# Editing a nanobody against a YcfA family protein

The target is a YcfA family protein from Cyanophyceae.

Target sequence: MPKKIRELKLMLLKAGFELIPKRGKGSHAIYQYPGTTIRVNLPGKDGSDAKPYSEKQVKQAIQRAKNES

Starting nanobody, numbered sequentially: EVQLLESGGGEVQPGGSLRLSCAASGFTSSGYILSWYRQAPGKQREWVSTIFSDGPIYYAESVKGRFTISRDNAKNTLYLQMSSLRAEDTAVYYCAKVYFAEDDDDEVESGMYWGQGTLVTVKP

Predicted structure:
């Protein structure tokens, strides 16, 4: 079963990523690992199914954060 | 403007219990994530527990079975009931709110807001 967007958000928050504050009109949901340049764009509603691409990007970002921290 | 205020921290003996509260003000919510984090002296802030606005609840493995997150929508308050406390639970506890509009597409307001923290000390 595909993950929901909320599950990917949780993965990022658990890993220590933080949501970047609103960036004006047309804001994106960008999460950043503090102290690094590692960012993940994860737009979409919490109850929506995540696309495989999004899940892969989240997993890769978390792995990079582990390797660089 | 969003304001988060934690309370309920204090000194407690091992095995004791405390209930933390986080009062939110200045905010009408549509979609959000409420979390507790903690930071022990000399360590990085770590995630403790999260509740999503539609109800799902998650815990860090180190607190599962001992801590319970809950919320009271009428009072706009988040709680963390802590039981079976151990010395390793000593930390400043922070509540955090991730805010976003679920119904929408574009002009969403988003951000992550933190409280000031409340100190929990577990003493022998």
């Amino acid at each position: 079963m595909p993950k929901k967007i909320r599950e990917l958000k949780l993965m990022l928050l658990k890993a220590g990523f933080e949501l970047i504050p609103k960036r004006g009109k047309g804001s994106h949901a960008i999460y950043q690992y503090p102290g690094t340049t590692i960012r993940v764009n994860l737009p979409g509603k919490d109850g929506s199914d995540a696309k495989p691409y999004s899940e892969k990007q989240v997993k890769q970002a978390i792995q990079r954060a582990k390797n660089e921290s | 403007e969003v304001q988060l205020l934690e309370s309920g921290g204090g000194e407690v003996q091992p095995g004791g219990s405390l209930r933390l509260s986080c009062a939110a003000s200045g905010f009408t919510s549509s979609g959000y994530i409420l979390s507790w984090y903690r930071q022990a002296p000399g360590k990085q802030r770590e995630w403790v527990s999260t509740i999503f606005s539609d109800g799902p609840i998650y815990y860090a493995e180190s607190v599962k079975g001992r801590f319970t997150i809950s919320r009271d929508n009428a009072k706009n308050t988040l709680y963390l009931q802590m039981s079976s406390l151990r010395a390793e639970d000593t930390a400043v506890y922070y509540c955090a709110k991730v805010y976003f509009a679920e119904d929408d597409d574009d002009e969403v307001e988003s951000g992550m807001y933190w409280g000031q923290g409340t100190l929990v000390t577990v003493k022998p």

Every structure and every change in binding below is predicted rather than measured.

## E102D

The E102D mutant is predicted to hold the target about as strongly as its parent, the starting design. In the binder's CDR3 loop, E102 sits near target D46, another negative charge. The shorter aspartate makes no steady contact, and any relief from repulsion seems too small to matter. The parent stays.

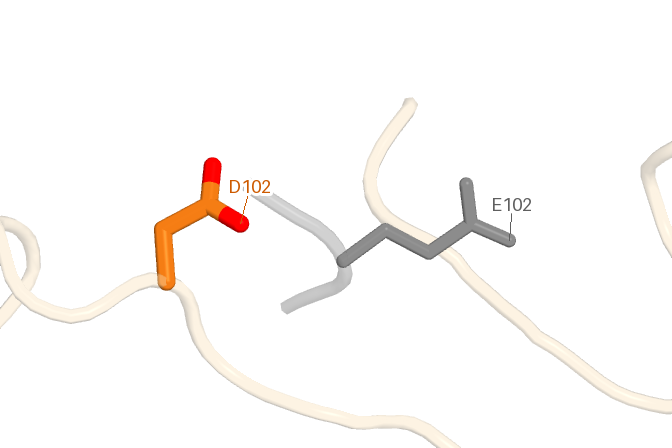
E102D, with the old binder laid onto the new pose, the old side chain gray and the new one orange; target residues, otherwise blue, are too distant to appear. Here and below, any dashes link polar atoms that lie close in one sampled model; the text counts only contacts that most of the models share.

## D54W

With D54W, the binder is predicted to bind far less tightly. D54, in CDR2, forms a salt bridge with target R6, while the mutant cannot be placed reliably on the target. Trading that charge pair for a bulky neutral ring is the likely cause, and D54 is kept.

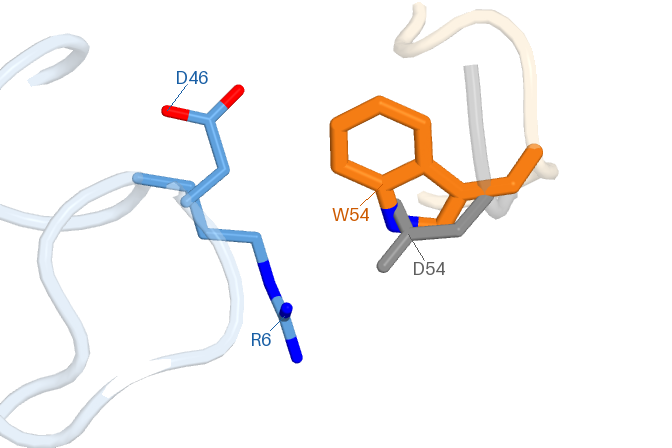
D54W with target R6 and D46.

## F52Q

Next to the parent, F52Q is expected to bind much worse. The ring of F52, also in CDR2, rests against R6 and L10 on a target helix. With glutamine, no dependable binding arrangement emerges, probably because a flexible polar amide cannot replace a broad hydrophobic face. The edit is dropped.

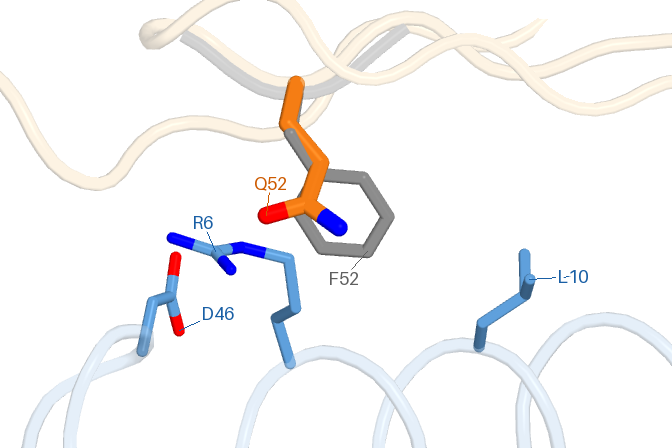
F52Q laid onto the parent's pose, with target R6, L10 and D46.

## F52Y + E107L

F52Y + E107L sends predicted binding sharply downward. In the parent, F52 lies against target R6 and L10, and CDR3's E107 against target K25. The mutant's placement is uncertain. The added hydroxyl may crowd the helix, or leucine may forfeit an attraction to the lysine, but the two effects cannot be separated. Neither edit is kept.

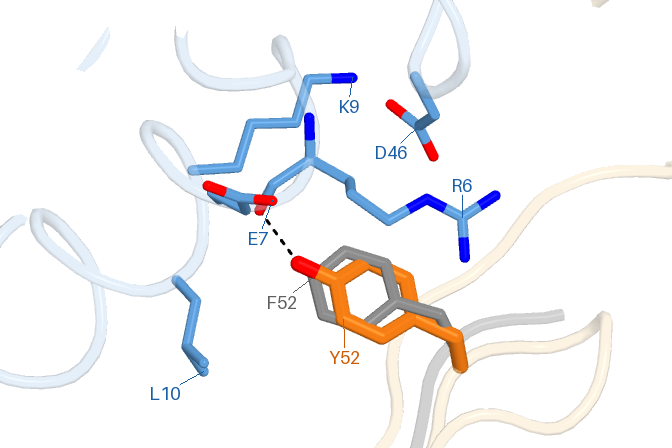
F52Y with target R6, E7, K9, L10 and D46.

## S110D + M112E

S110D + M112E is computed to bind far more loosely than the parent. Before these CDR3 edits, S110 shares a backbone hydrogen bond with target K22, and M112 nestles against target L13 and E18. Afterward there is no convincing complex. A glutamate beside a leucine and another acid looks unfavorable, though S110D could also contribute. Both are discarded.

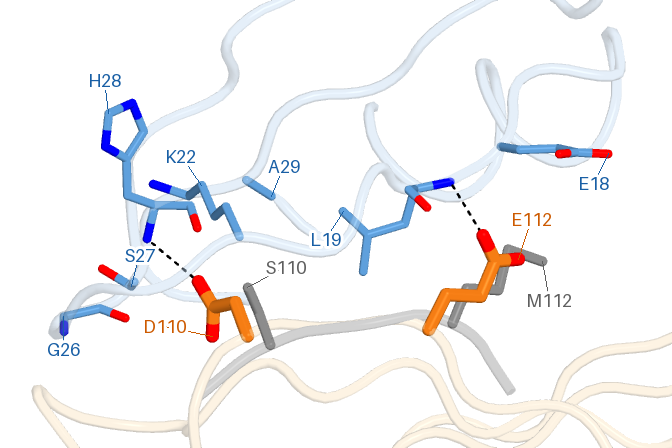
S110D + M112E with target E18, L19, K22, G26, S27, H28 and A29.

## Y58I

In the Y58I mutant, the modelled hold on the target is much weaker than in the parent. CDR2's Y58 covers target L10, whereas the isoleucine version has no well-defined placement. Hydrophobicity alone seems insufficient here, and the ring's reach and flat shape may matter. Y58 stays.

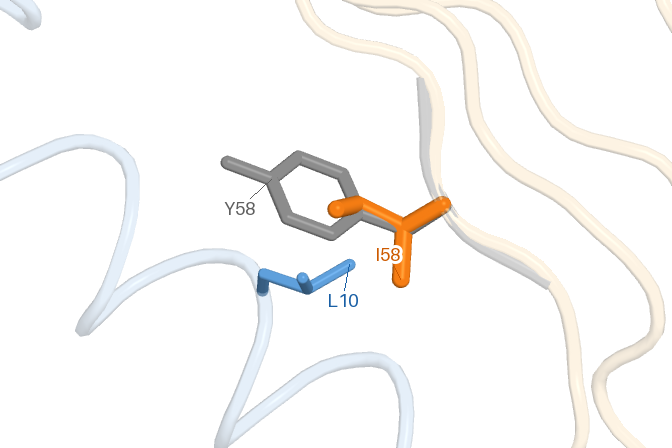
Y58I laid onto the parent's pose, with target L10.

## T50V

With T50V, the binder is predicted to bind about as tightly as before. CDR2's T50 touches target L10, but the similarly sized valine has no lasting contact, and the binder shifts.

Binder W47 picks up target L13, F52 picks up target K9, and the backbone of S53 hydrogen-bonds to target D46. Meanwhile, binder I33 leaves target K9 and L13, and M112 also leaves L13. The gains and losses appear to cancel, so the parent stands.

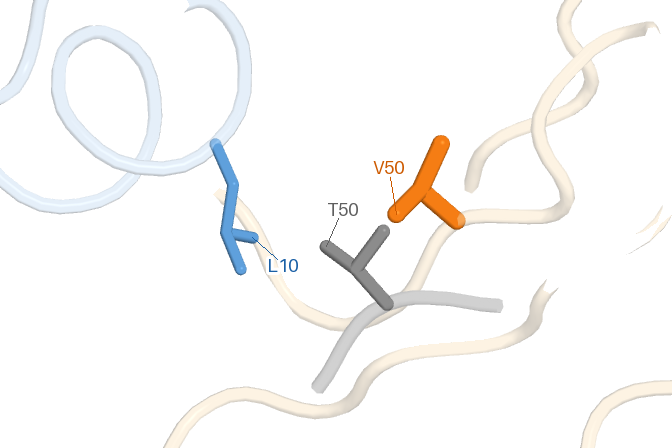
T50V with target L10.

## D106E

Compared with the parent, D106E is expected to bind better. CDR3's D106 has no consistent partner, while glutamate, one carbon longer, just grazes target G24, K25 and G26.

Elsewhere, the binder's framework Y37 gains a hydrogen bond to the backbone of target L13, and E107 meets target G24, although D54 now sits near the like-charged target D46. The benefit may come from this wider settling more than from the glutamate's light contacts. This mutant becomes the parent.

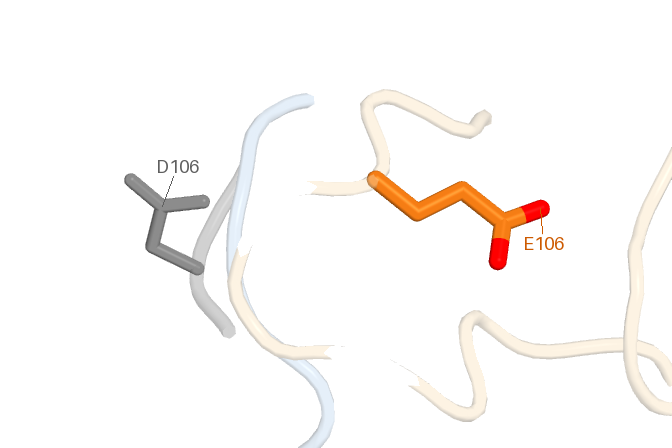
D106E, with the old binder laid onto the new pose and no target residue near enough to draw.

## E107D

E107D leaves predicted binding essentially level. Glutamate lies along target G24 and K25, while aspartate keeps only K25. Binder F100 also loses its contact with target G44, and D104 its hydrogen bond to target S27. These losses cost little, perhaps because an acid remains beside the lysine. The parent keeps E107.

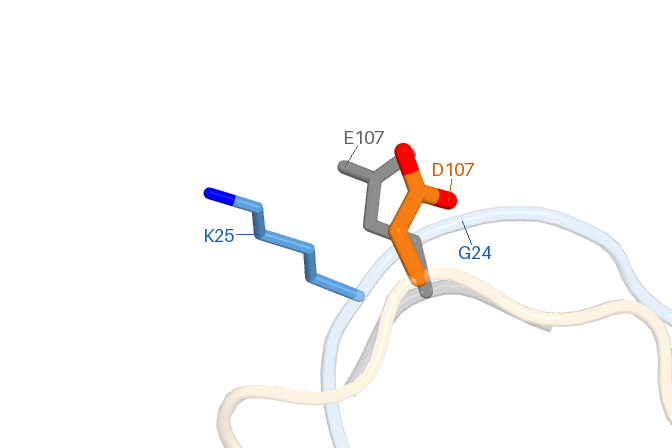
E107D with target G24 and K25.

## G111F

G111F comes out far looser than the parent in the prediction. G111, in CDR3, skims target L19, I20 and P21, and with phenylalanine the binder finds no reliable fit. There is probably too little room for a ring, or the loop may need glycine's backbone freedom. The edit is dropped.

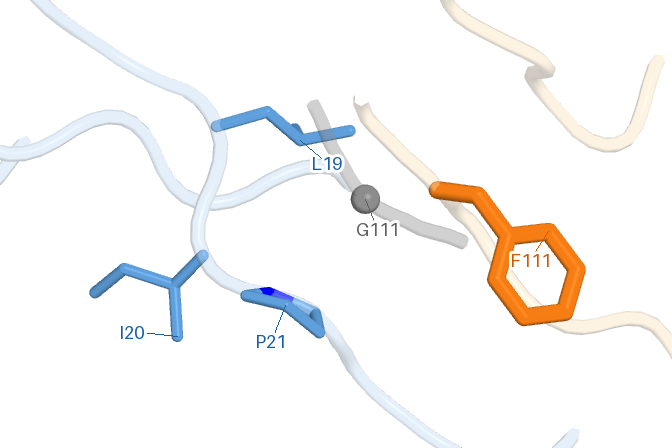
G111F with target L19, I20 and P21.

## F100Y

In the F100Y mutant, predicted binding is stronger than in the parent. CDR3's F100 rests on target G44 and D46. Tyrosine keeps both contacts, leans on target K9 too, and hydrogen-bonds to K9 and D46. Binder E102 also reaches target G44.

A ring tipped with a hydroxyl seems well suited to this charged patch, adding polar bonds without sacrificing packing. F100Y joins D106E in the parent.

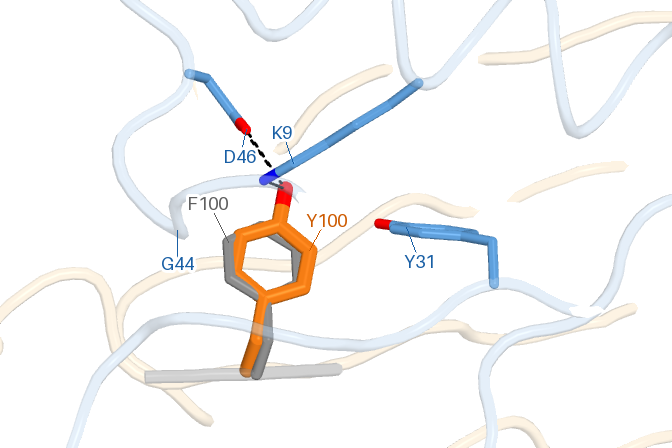
F100Y with target K9, Y31, G44 and D46.

## Y100L

With Y100L, the modelled binder holds on less tightly. Leucine gives up the hydrogen bonds to target K9 and D46 and only brushes target K9, Y31 and G44. Binder V98 also loses target L13, and E102 loses target G44. Together with F100Y, this suggests that the site rewards both reach and a polar tip. Y100 stays.

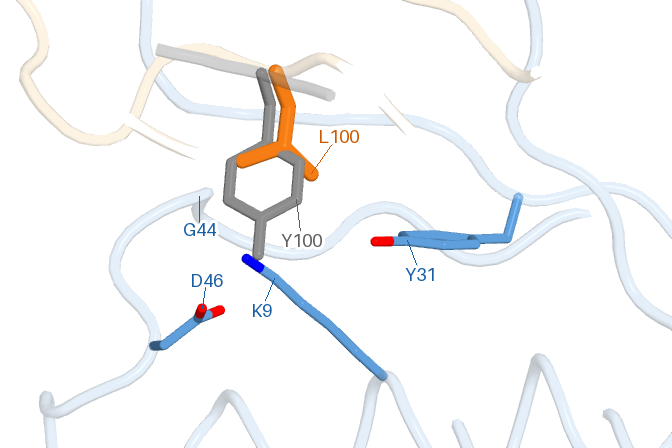
Y100L with target K9, Y31, G44 and D46.

## G111L

Next to the parent, G111L is predicted to bind worse. Glycine lightly touches target L19 and P21, and leucine presses more firmly on P21. However, binder V108 and S110 lose hydrogen bonds to the target backbone at G24 and K22, respectively. Bulk here probably pries the loop from the target strand, which would also explain G111F. Glycine is retained.

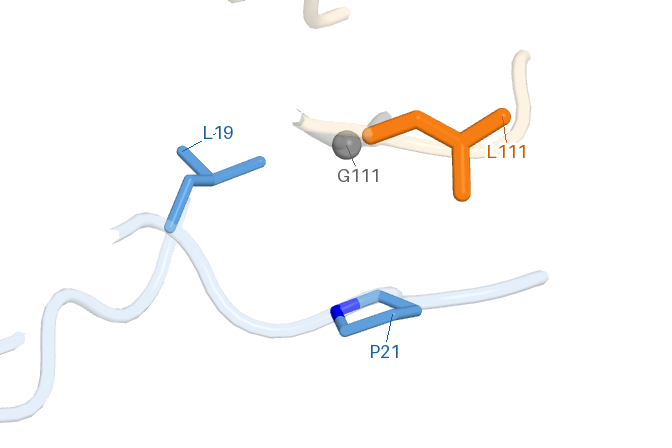
G111L with target L19 and P21.

## Y99M + D104S

Y99M + D104S moves predicted binding upward. At CDR3 position 99, tyrosine and methionine alike only graze target L19. At 104, serine preserves the backbone hydrogen bond with target G26 but drops aspartate's bonds to target S27.

Binder E102 gains contact with target D46 as F52 loses it, and Y100 and E102 both leave target G44. These contacts do not explain the gain, and neither edit can be credited alone. Both pass into the new parent.

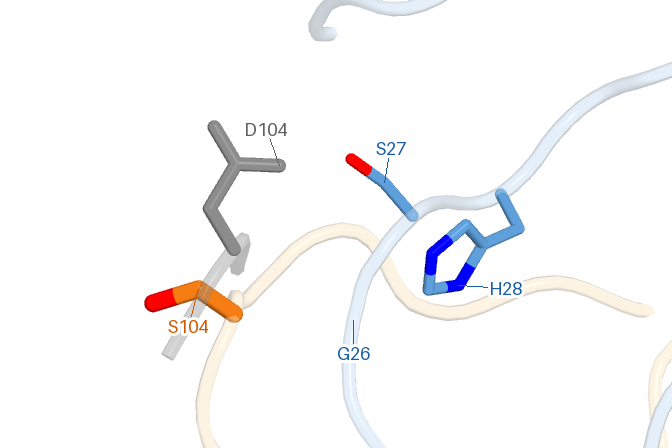
D104S with target G26, S27 and H28.

## S110I

S110I is expected to bind more loosely than the parent. Isoleucine keeps the backbone pairing with target K22 and lies against target L19, K22 and H28, but it lacks the hydroxyl that gives serine a further bond to the K22 backbone.

Binder E109 also loses its packing and salt bridge with target R23, and E102 its packing with target D46. The new nonpolar contact apparently cannot repay these losses, so S110 stays.

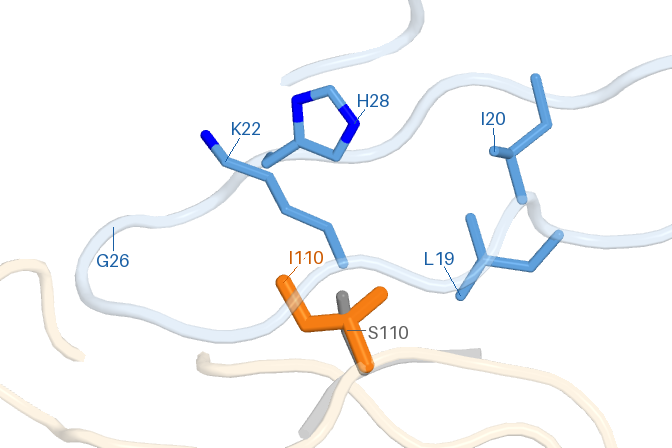
S110I with target L19, I20, K22, G26 and H28.

## Y58V

In the Y58V mutant, computed binding is weaker than in the parent. Valine still touches target L10, binder Y100 gains target L19, and D54 is no longer close to target D46. However, binder Y37 loses its hydrogen bond to the backbone of target L13. As with isoleucine, a branched side chain probably covers the helix less well than a ring, though the contacts do not show why Y58I costs more. The parent is unchanged.

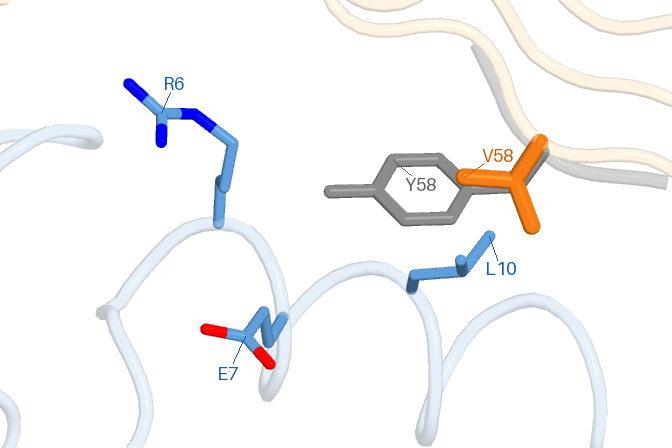
Y58V with target R6, E7 and L10.

## Y99M + F100Y + D104S + D106E

The best design overall carries these four CDR3 edits and is predicted to bind far better than the start, with a confidently modelled interface.

Final sequence: EVQLLESGGGEVQPGGSLRLSCAASGFTSSGYILSWYRQAPGKQREWVSTIFSDGPIYYAESVKGRFTISRDNAKNTLYLQMSSLRAEDTAVYYCAKVMYAEDSDEEVESGMYWGQGTLVTVKP

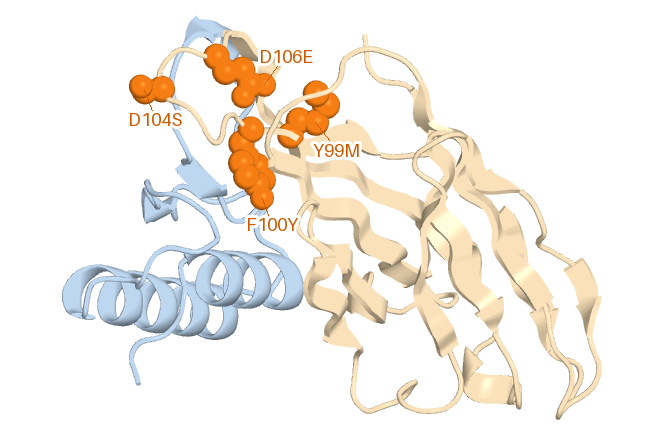
The whole final complex, with the target pale blue, the binder pale orange and the side chains that differ from the start as orange spheres.

## What this target wants

Along the target helix, the predictions favor aromatic cover for L10 from binder F52 and Y58, alongside W47, and an acid at 54 to pair with target R6. Hydrophobic binder residues I33, V98 and M112 surround target L13. At binder position 100, tyrosine fares best of the residues tried, spanning target K9 and D46.

Along target K22 to G26, the predictions favor a CDR3 close enough for backbone hydrogen bonds from positions 104, 106, 108 and 110, with E109 pairing with target R23. They prefer glutamate at 106, serine at 110 and glycine at 111, while M99 and S104 are supported only as a pair. Conservative swaps at 50, 102 and 107 make little difference.

The predictions argue against replacing the binder's rings at 52, 58 or 100 with smaller side chains, trading the acid at 54 for bulk, or putting large hydrophobic residues at 110 and 111, where extra packing can cost hydrogen bonds.